The target is a DUF3368 domain-containing protein: MECATMIVSNSTPLINFAAIQRLDILEQLFATIYIPAAVKQEVLVKGAAYNSADEIRNAAFIRTMSIRNVALFNSLRMDLDDGEAEAITLALEQDAELVLLDEAAGRKTAKFHNLTMSGSIGCLATAKQQGLITEIKPILNMMQDKARYWLSKSLYQHVLLKCDELG

The starting binder is a nanobody, numbered sequentially along its chain: EVQVVESGGGLVQPGGSLRLSCAASGFSESFSVYLIGWYRQAPGNQHERVAIIHSSGKTFYPDSVKGRFTISRDNAKNTGYLQMNSLKSEDTAVYYCAAFLIRGGITQYWGQGTQVTVSS

This is the structural model for those sequences.
Amino acid sequence: MECATMIVSNSTPLINFAAIQRLDILEQLFATIYIPAAVKQEVLVKGAAYNSADEIRNAAFIRTMSIRNVALFNSLRMDLDDGEAEAITLALEQDAELVLLDEAAGRKTAKFHNLTMSGSIGCLATAKQQGLITEIKPILNMMQDKARYWLSKSLYQHVLLKCDELG
Amino acid sequence: EVQVVESGGGLVQPGGSLRLSCAASGFSESFSVYLIGWYRQAPGNQHERVAIIHSSGKTFYPDSVKGRFTISRDNAKNTGYLQMNSLKSEDTAVYYCAAFLIRGGITQYWGQGTQVTVSS
């Protein structure tokens, strides 16, 4: 019997890829992504705002899993929104291989708990390495436009430099 | 550290078949947790993904090879495979195996490549 890889995601990475109609990238990178109930509700609500709720609802690769450690969740949500707190709780419970988080507070908390993490930018970089996309720049620009995924100028330039797309 | 080594390339006539193997060694993790991919590069600079297989066994192919190529893995032997059927001259390329590990960040390991030539 073979161990399955467990990937957990917060709302923001899913919304970013759904808003640009590229959930296919996440499916090809990870095969299956698990989300807790709070994250599922959030992505369906926010996906409606970006005309992508049906794509998210119909994405069989995104599966819901309930958390059990309510005490940890309540402790984490003192400093995090419910989606982030639930995603980190689920990742710890399941010893997840990777948790997808885009926002600074959630990423800092995941690092403190020694979770391996990535985010929308990391997924784009990996997709380029795997040949799923040719360039990240047009996709990142589309996310800023359609998902309002705002990056600082320095982060944007740093990402393009690391991916050999600056200049 | 993980190393991957391709084998099984060679010269084949159009319509023929080849099976490529990707032997993995040097693991810090079980082979079963790696994503295995096959890539090809023909003269003229563009590499192309031709198959990937996840730890779950789920596979993905581009349209250019779908129905003709099949990726598989034998986790007990730490080996991935690419079965290539109905080969065409445009399949001529150097074929590379790659292993991707998500744990500890997203890391990748590439083989040196094996030549496949489809010619009458």

All structures and binding changes here are computational predictions, not measurements.

## Mutant 1: F100T and R103W

The predicted interface after F100T and R103W is less stable than the starting design's. In CDR3, Thr100 hydrogen-bonds to target Gln130 where Phe100 packed against it, and Trp103 lies against target Thr5, Glu97 and Leu98, whereas Arg103 only grazed Glu97. However, binder Ile102 loses target Ile7 and Leu98, and binder Ile52 loses target Gln28. These losses may outweigh the gains, though neither change can be blamed alone. The starting design remains the incumbent.

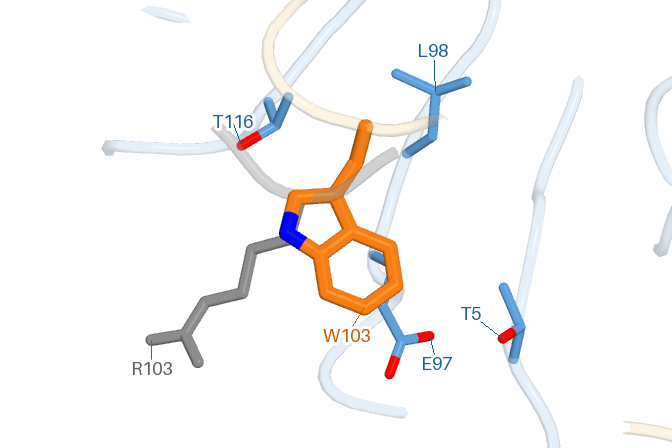
R103W near target Thr5, Glu97, Leu98 and Thr116, with the old side chain gray, the new one orange and target residues blue. Each close-up shows one of several predicted models, with close polar atoms joined by dashes; some don't hold up in repeat predictions, and the text doesn't count them.

## Mutant 2: G104Q

For binding to the target, G104Q is predicted to be about neutral, and it is not kept. Despite its added length, glutamine at this CDR3 position only brushes target Thr116, as glycine did. Binder Ile52 and Ile102 lose their packing with target Gln28 and Ile7, respectively, at no evident cost.

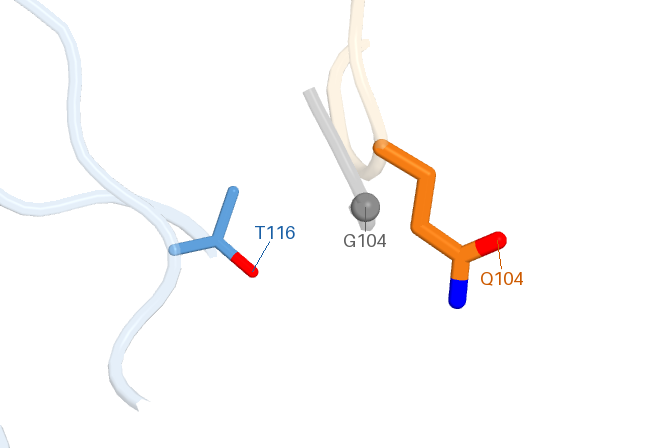
G104Q beside target Thr116.

## Mutant 3: R103Y

Modelled with the target, the R103Y mutant seems no different as a binder, so the incumbent stays. Tyrosine trades a glancing contact with target Glu97 for packing against Leu98 and Thr116. Nearby in CDR3, Ile102 gains target Thr5 but loses Phe30 and Leu98, and binder Ile106 leaves target Thr126. The ring appears mainly to redistribute the loop's contacts.

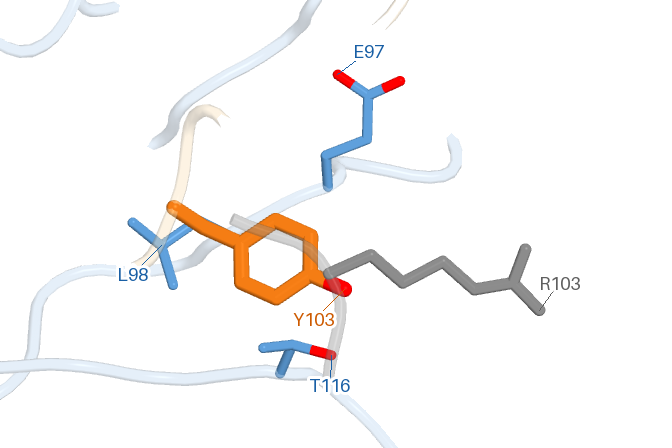
R103Y near target Glu97, Leu98 and Thr116, with the old binder laid onto the new pose.

## Mutant 4: F60T

The predicted affinity of the F60T mutant comes out far behind the incumbent's. Phe60, in CDR2, rests against Glu27 and Gln28 of a target helix, where a flat ring can cover the carbon stems of polar side chains. With threonine, no reliable complex emerges, perhaps because it is too short to provide that cover.

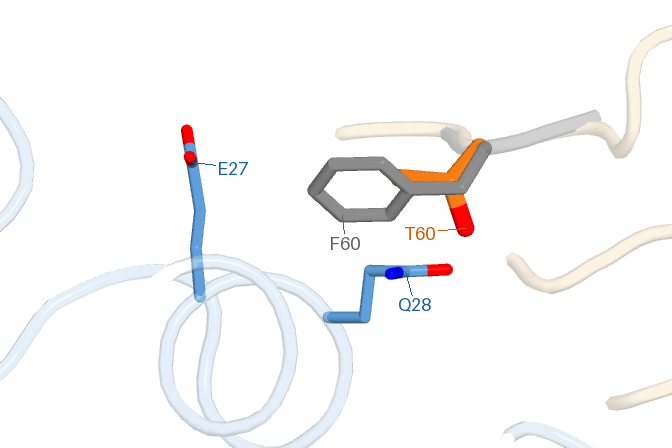
F60T beside target Glu27 and Gln28.

## Mutant 5: S56F and F100Y

For S56F with F100Y, the computed verdict is a severely impaired binder. In the incumbent, Ser56 of CDR2 skims target Ala31, and Phe100 of CDR3 leans on target Gln130. Both changes add bulk, but the mutant cannot be placed with confidence, so its contacts cannot explain the loss.

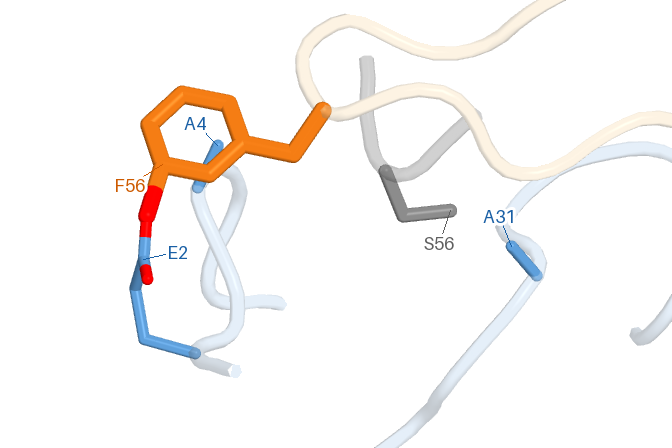
S56F near target Glu2, Ala4 and Ala31.

## Mutant 6: G104L

The modelled interface after G104L is more stable, and this mutant becomes the incumbent. Where glycine hardly reached target Thr116, the CDR3 leucine settles against target Phe30, Leu98, Ser118 and Thr126. Binder Ile102 and Ile106 give up target Leu98 and Thr126, respectively. Since glutamine brings no benefit here, the gain probably reflects a branched, nonpolar side chain suiting a partly hydrophobic patch.

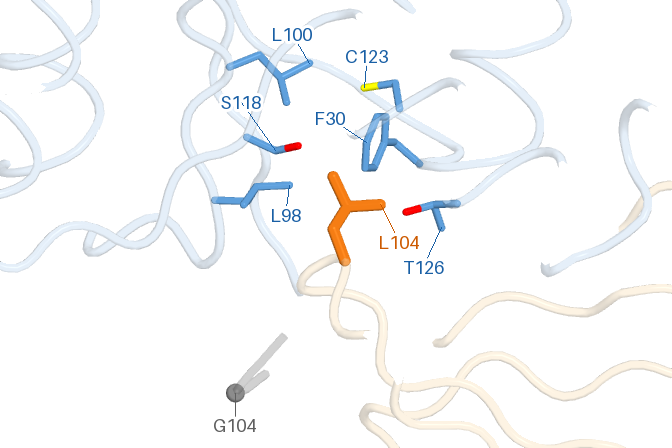
G104L among target Phe30, Leu98, Ser118 and Thr126, with the old binder laid onto the new pose.

## Mutant 7: L35W and F60S

L35W with F60S is predicted to be highly detrimental to binding. Leu35, in CDR1, lightly touches target Gln28, Leu29 and Gln130, and the mutant yields no dependable pose for comparison. Removing the binder's Phe60 ring from target Glu27 and Gln28 could be enough to explain this, so the tryptophan's own effect is unknown.

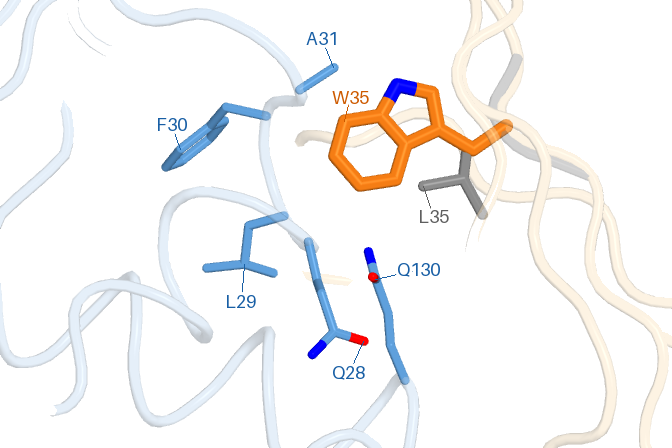
L35W near target Gln28, Leu29 and Gln130, with the mutant laid onto the earlier design's pose.

## Mutant 8: S32E and F60I

The mutant carrying S32E and F60I is modelled as a much weaker binder. Ser32, in CDR1, has no lasting target contact to lose, whereas binder Phe60 covers target Glu27 and Gln28. No trustworthy complex results. Hydrophobicity alone may be insufficient at position 60, although the added negative charge could also contribute.

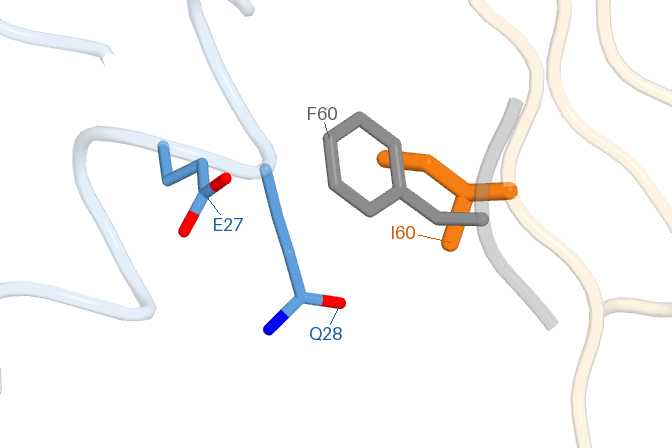
F60I beside target Glu27 and Gln28.

## Mutant 9: H54W

Set against the incumbent, H54W falls far behind in computed affinity. His54, in CDR2, hydrogen-bonds to the backbone of target Gln28 and fits against Leu29, Phe30 and Ala31. Tryptophan leaves the binder without a convincing placement, suggesting that its double ring is too large for this site.

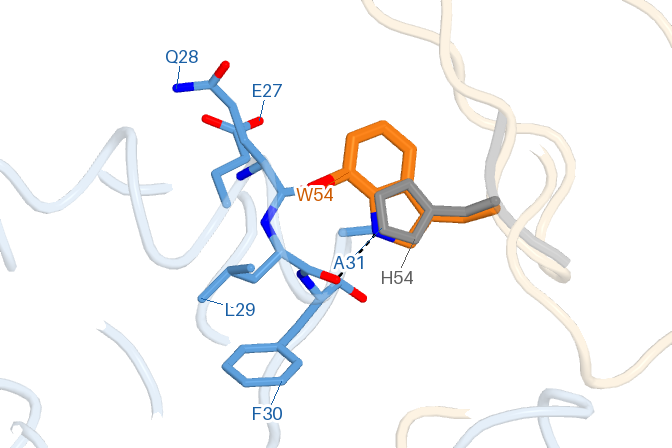
H54W alongside target residues Glu27 through Ala31.

## Mutant 10: S30T

The predicted verdict on S30T is a roughly equivalent binder, and the change is not carried forward. Neither serine nor threonine at this CDR1 position holds a steady contact with the target, so the extra methyl group presumably has nothing to act on.

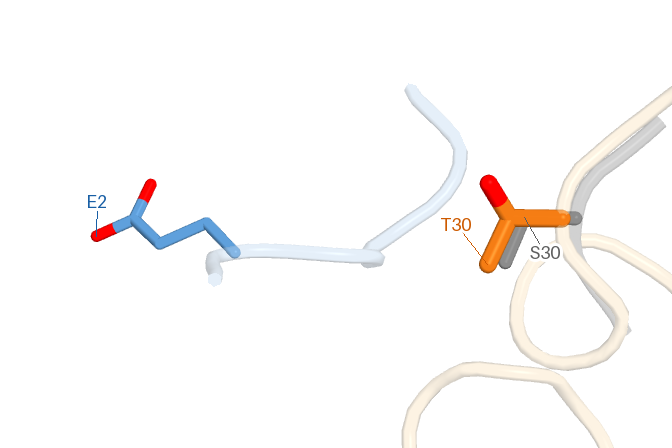
S30T with target Glu2.

## Mutant 11: K58R

After K58R, the interface is expected to be about as stable as before, and lysine stays. Both CDR2 side chains form a salt bridge with target Glu27, pack against Ala31 and hydrogen-bond to its backbone. Arginine adds packing with Glu27, but the shared positive charge seems to matter more.

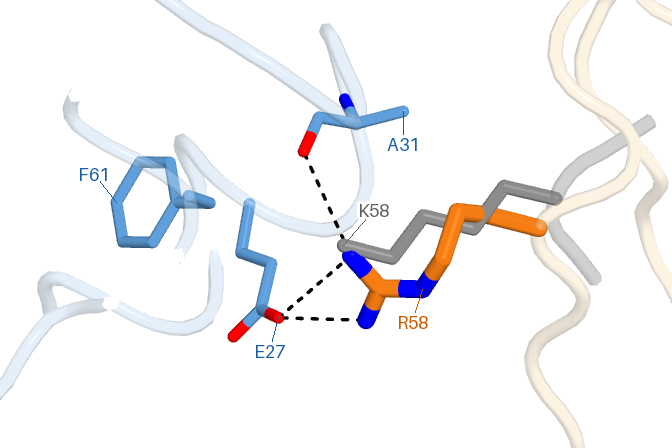
K58R near target Glu27, Ala31 and Phe61.

## Mutant 12: Y34N and Q108L

For predicted binding, Y34N with Q108L is strongly beneficial, and both join G104L in the incumbent. In CDR1, Tyr34 had no persistent partner, while Asn34 hydrogen-bonds to target Glu97, a good acceptor for its amide. In CDR3, Gln108 only grazed target Gln129, while Leu108 lies against both Gln129 and Gln130.

The pose also shifts. Binder Ser32 gains a hydrogen bond to target Glu97, binder Lys58 packs against target Glu27, and binder Phe100 moves from target Gln130 to Thr126. The benefit may come from this whole rearrangement, and neither change can take sole credit.

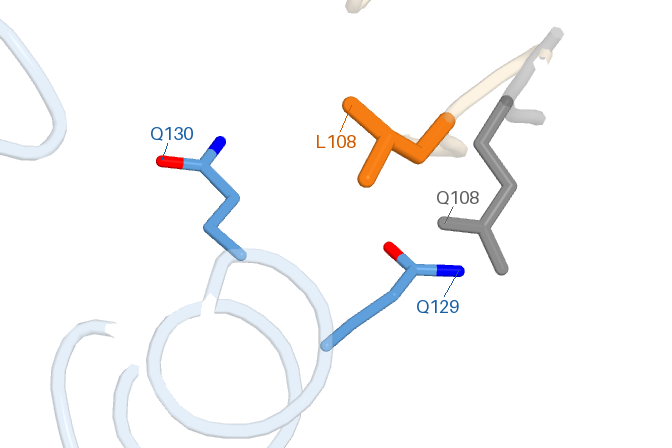
Q108L beside target Gln129 and Gln130.

## Mutant 13: S32G and S56A

In the modelled complex, the mutant with S32G and S56A binds much like the incumbent, which stays. Gly32 loses the CDR1 hydrogen bond to target Glu97, and position 56 in CDR2 swaps a faint contact with target Ala31 for one with Glu2. The lost bond appears dispensable, possibly because binder Asn34 also serves that carboxylate.

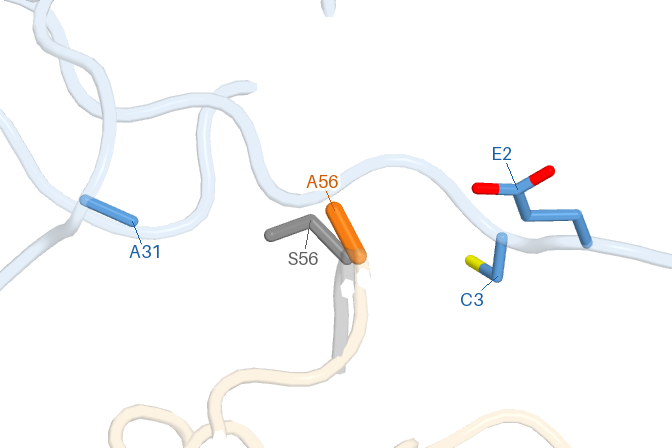
S56A near target Glu2, Cys3 and Ala31.

## Mutant 14: L35Q

The computed affinity of the L35Q mutant comes out ahead, making it the incumbent. Leucine at this CDR1 position only skimmed target Gln28 and Gln130. Glutamine, which can both donate and accept, hydrogen-bonds to the backbone of Gln28 and to Gln130, plausibly tying the binder to two helical segments at once. Binder Ile102 and Ile106 also gain packing with target Phe30 and Leu98, respectively.

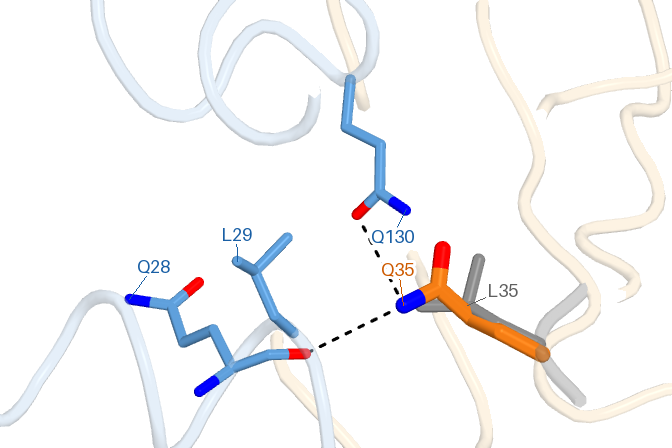
L35Q among target Gln28, Leu29 and Gln130.

## Mutant 15: H54Y

For H54Y, the modelled verdict is a greatly impaired binder. Tyrosine keeps the hydrogen bond to the target's Gln28 backbone and the contact with Ala31, but packs against Gln28 in place of Leu29 and Phe30. Despite gains at binder Gln35, Phe100 and Ile106, framework Tyr39 loses its bond to the target's Gln130 backbone, and binder Lys58 and Phe60 lose some packing. As with tryptophan, a larger ring seems to disturb the fit.

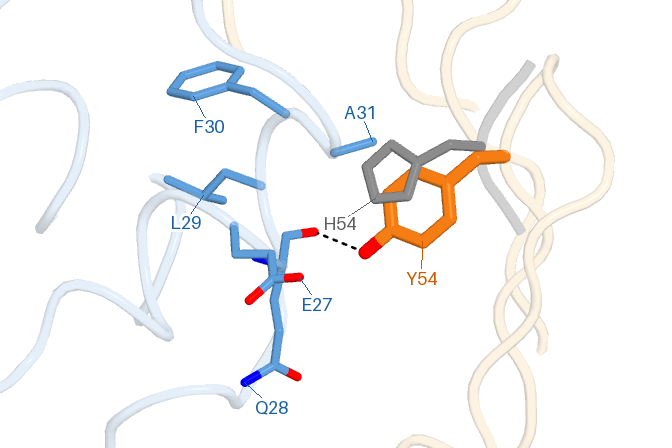
H54Y alongside target residues Glu27 through Ala31.

## Mutant 16: F60T and F100N

The computed interface after F60T and F100N is far less stable. Thr60 in CDR2 loses target Glu27 and scarcely reaches Gln28, while Asn100 in CDR3 loses target Thr126. Some contacts form elsewhere, but binder Gln35 and Tyr39 lose their hydrogen bonds to the target backbone. F60T alone is very damaging in the starting design, so the cost of F100N is uncertain.

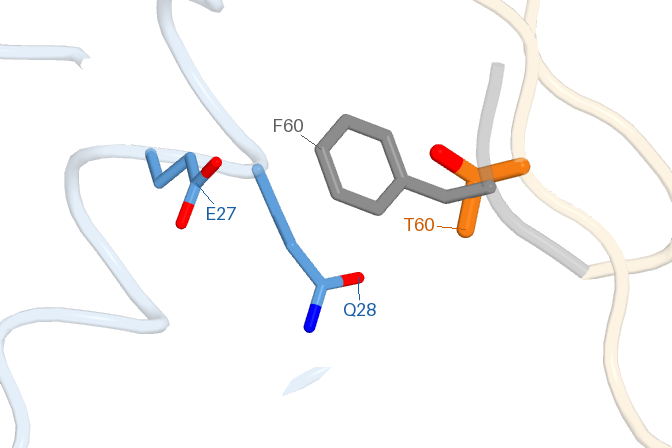
F60T with target Glu27 and Gln28.

## Mutant 17: F60S

F60S on its own is expected to be very detrimental to binding. Serine retains only a slight touch on target Gln28, and framework Arg49 loses its hydrogen bond to that residue. Binder Lys58 and Ile106 also shed packing, although the Ile106 backbone gains a bond to target Thr126. The Phe60 ring probably supports neighbouring contacts as well as making its own.

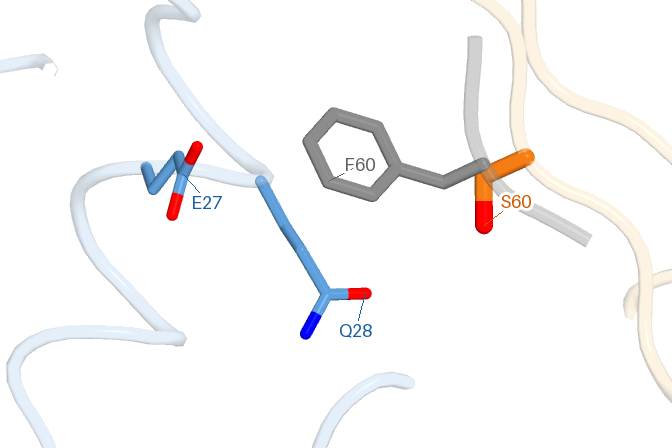
F60S beside target Glu27 and Gln28.

## Mutant 18: K58T and L108F

Modelled with the target, the mutant bearing K58T and L108F is a weaker binder, and it is not kept. Thr58 in CDR2 still meets target Ala31 but loses the packing and salt bridge with Glu27. Phe108 in CDR3 adds target Thr126 to its partners Gln129 and Gln130, while binder Thr107 loses its hydrogen bond to target Gln129. The missing charge is a plausible cause, but the changes are not tested separately.

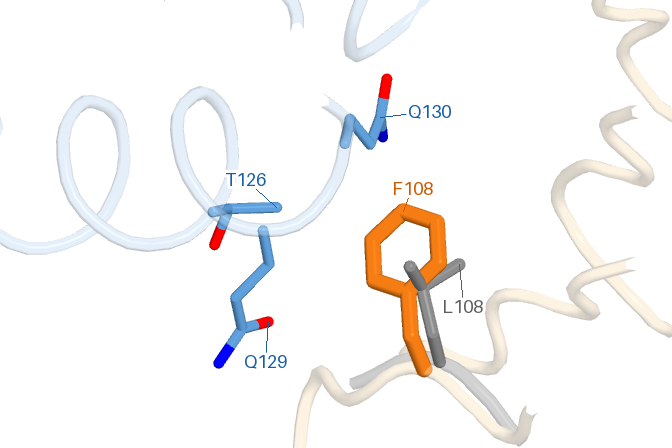
L108F near target Thr126, Gln129 and Gln130.

## What the target favors

The best design carries Y34N, L35Q, G104L and Q108L, and is predicted to bind far better than the start, with a confidently modelled interface: EVQVVESGGGLVQPGGSLRLSCAASGFSESFSVNQIGWYRQAPGNQHERVAIIHSSGKTFYPDSVKGRFTISRDNAKNTGYLQMNSLKSEDTAVYYCAAFLIRLGITLYWGQGTQVTVSS

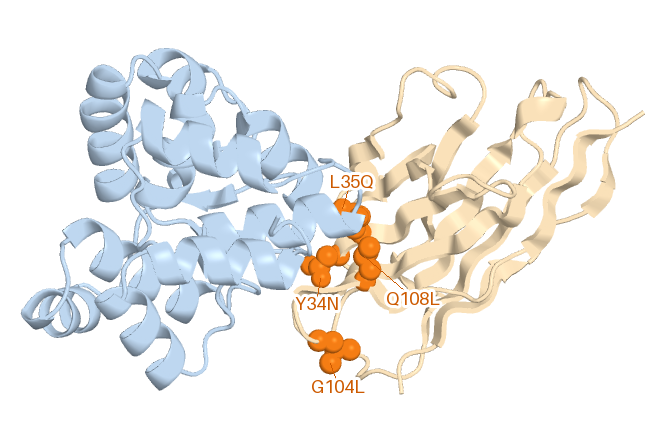
The final complex, with the target pale blue, the binder pale orange and side chains that differ from the start as orange spheres.

The predictions favor preserving the binder's CDR2: a compact histidine at 54 against target residues 28 to 31, phenylalanine at 60 over target Glu27 and Gln28, and probably a positive charge at 58. In CDR1 they favor amides, with Gln35 bridging target Gln28 and Gln130, and Asn34 meeting target Glu97. Framework Tyr39 and Arg49, never varied, also hydrogen-bond to target Gln130 and Gln28, respectively.

In CDR3 they favor mostly nonpolar side chains. Phe100, Ile102 and Ile106 cover the patch around target Phe30, Leu98 and Thr126, and binder Leu108, introduced only together with Asn34, rests on target Gln129 and Gln130. Binder Leu104 helps when introduced, though it is not among the final design's main contacts. Binder Arg103 ends up in salt bridges with target Asp95 and Glu97, and aromatic replacements bring no predicted gain.

Above all, the predictions argue against larger rings at binder position 54 and small polar side chains at 60.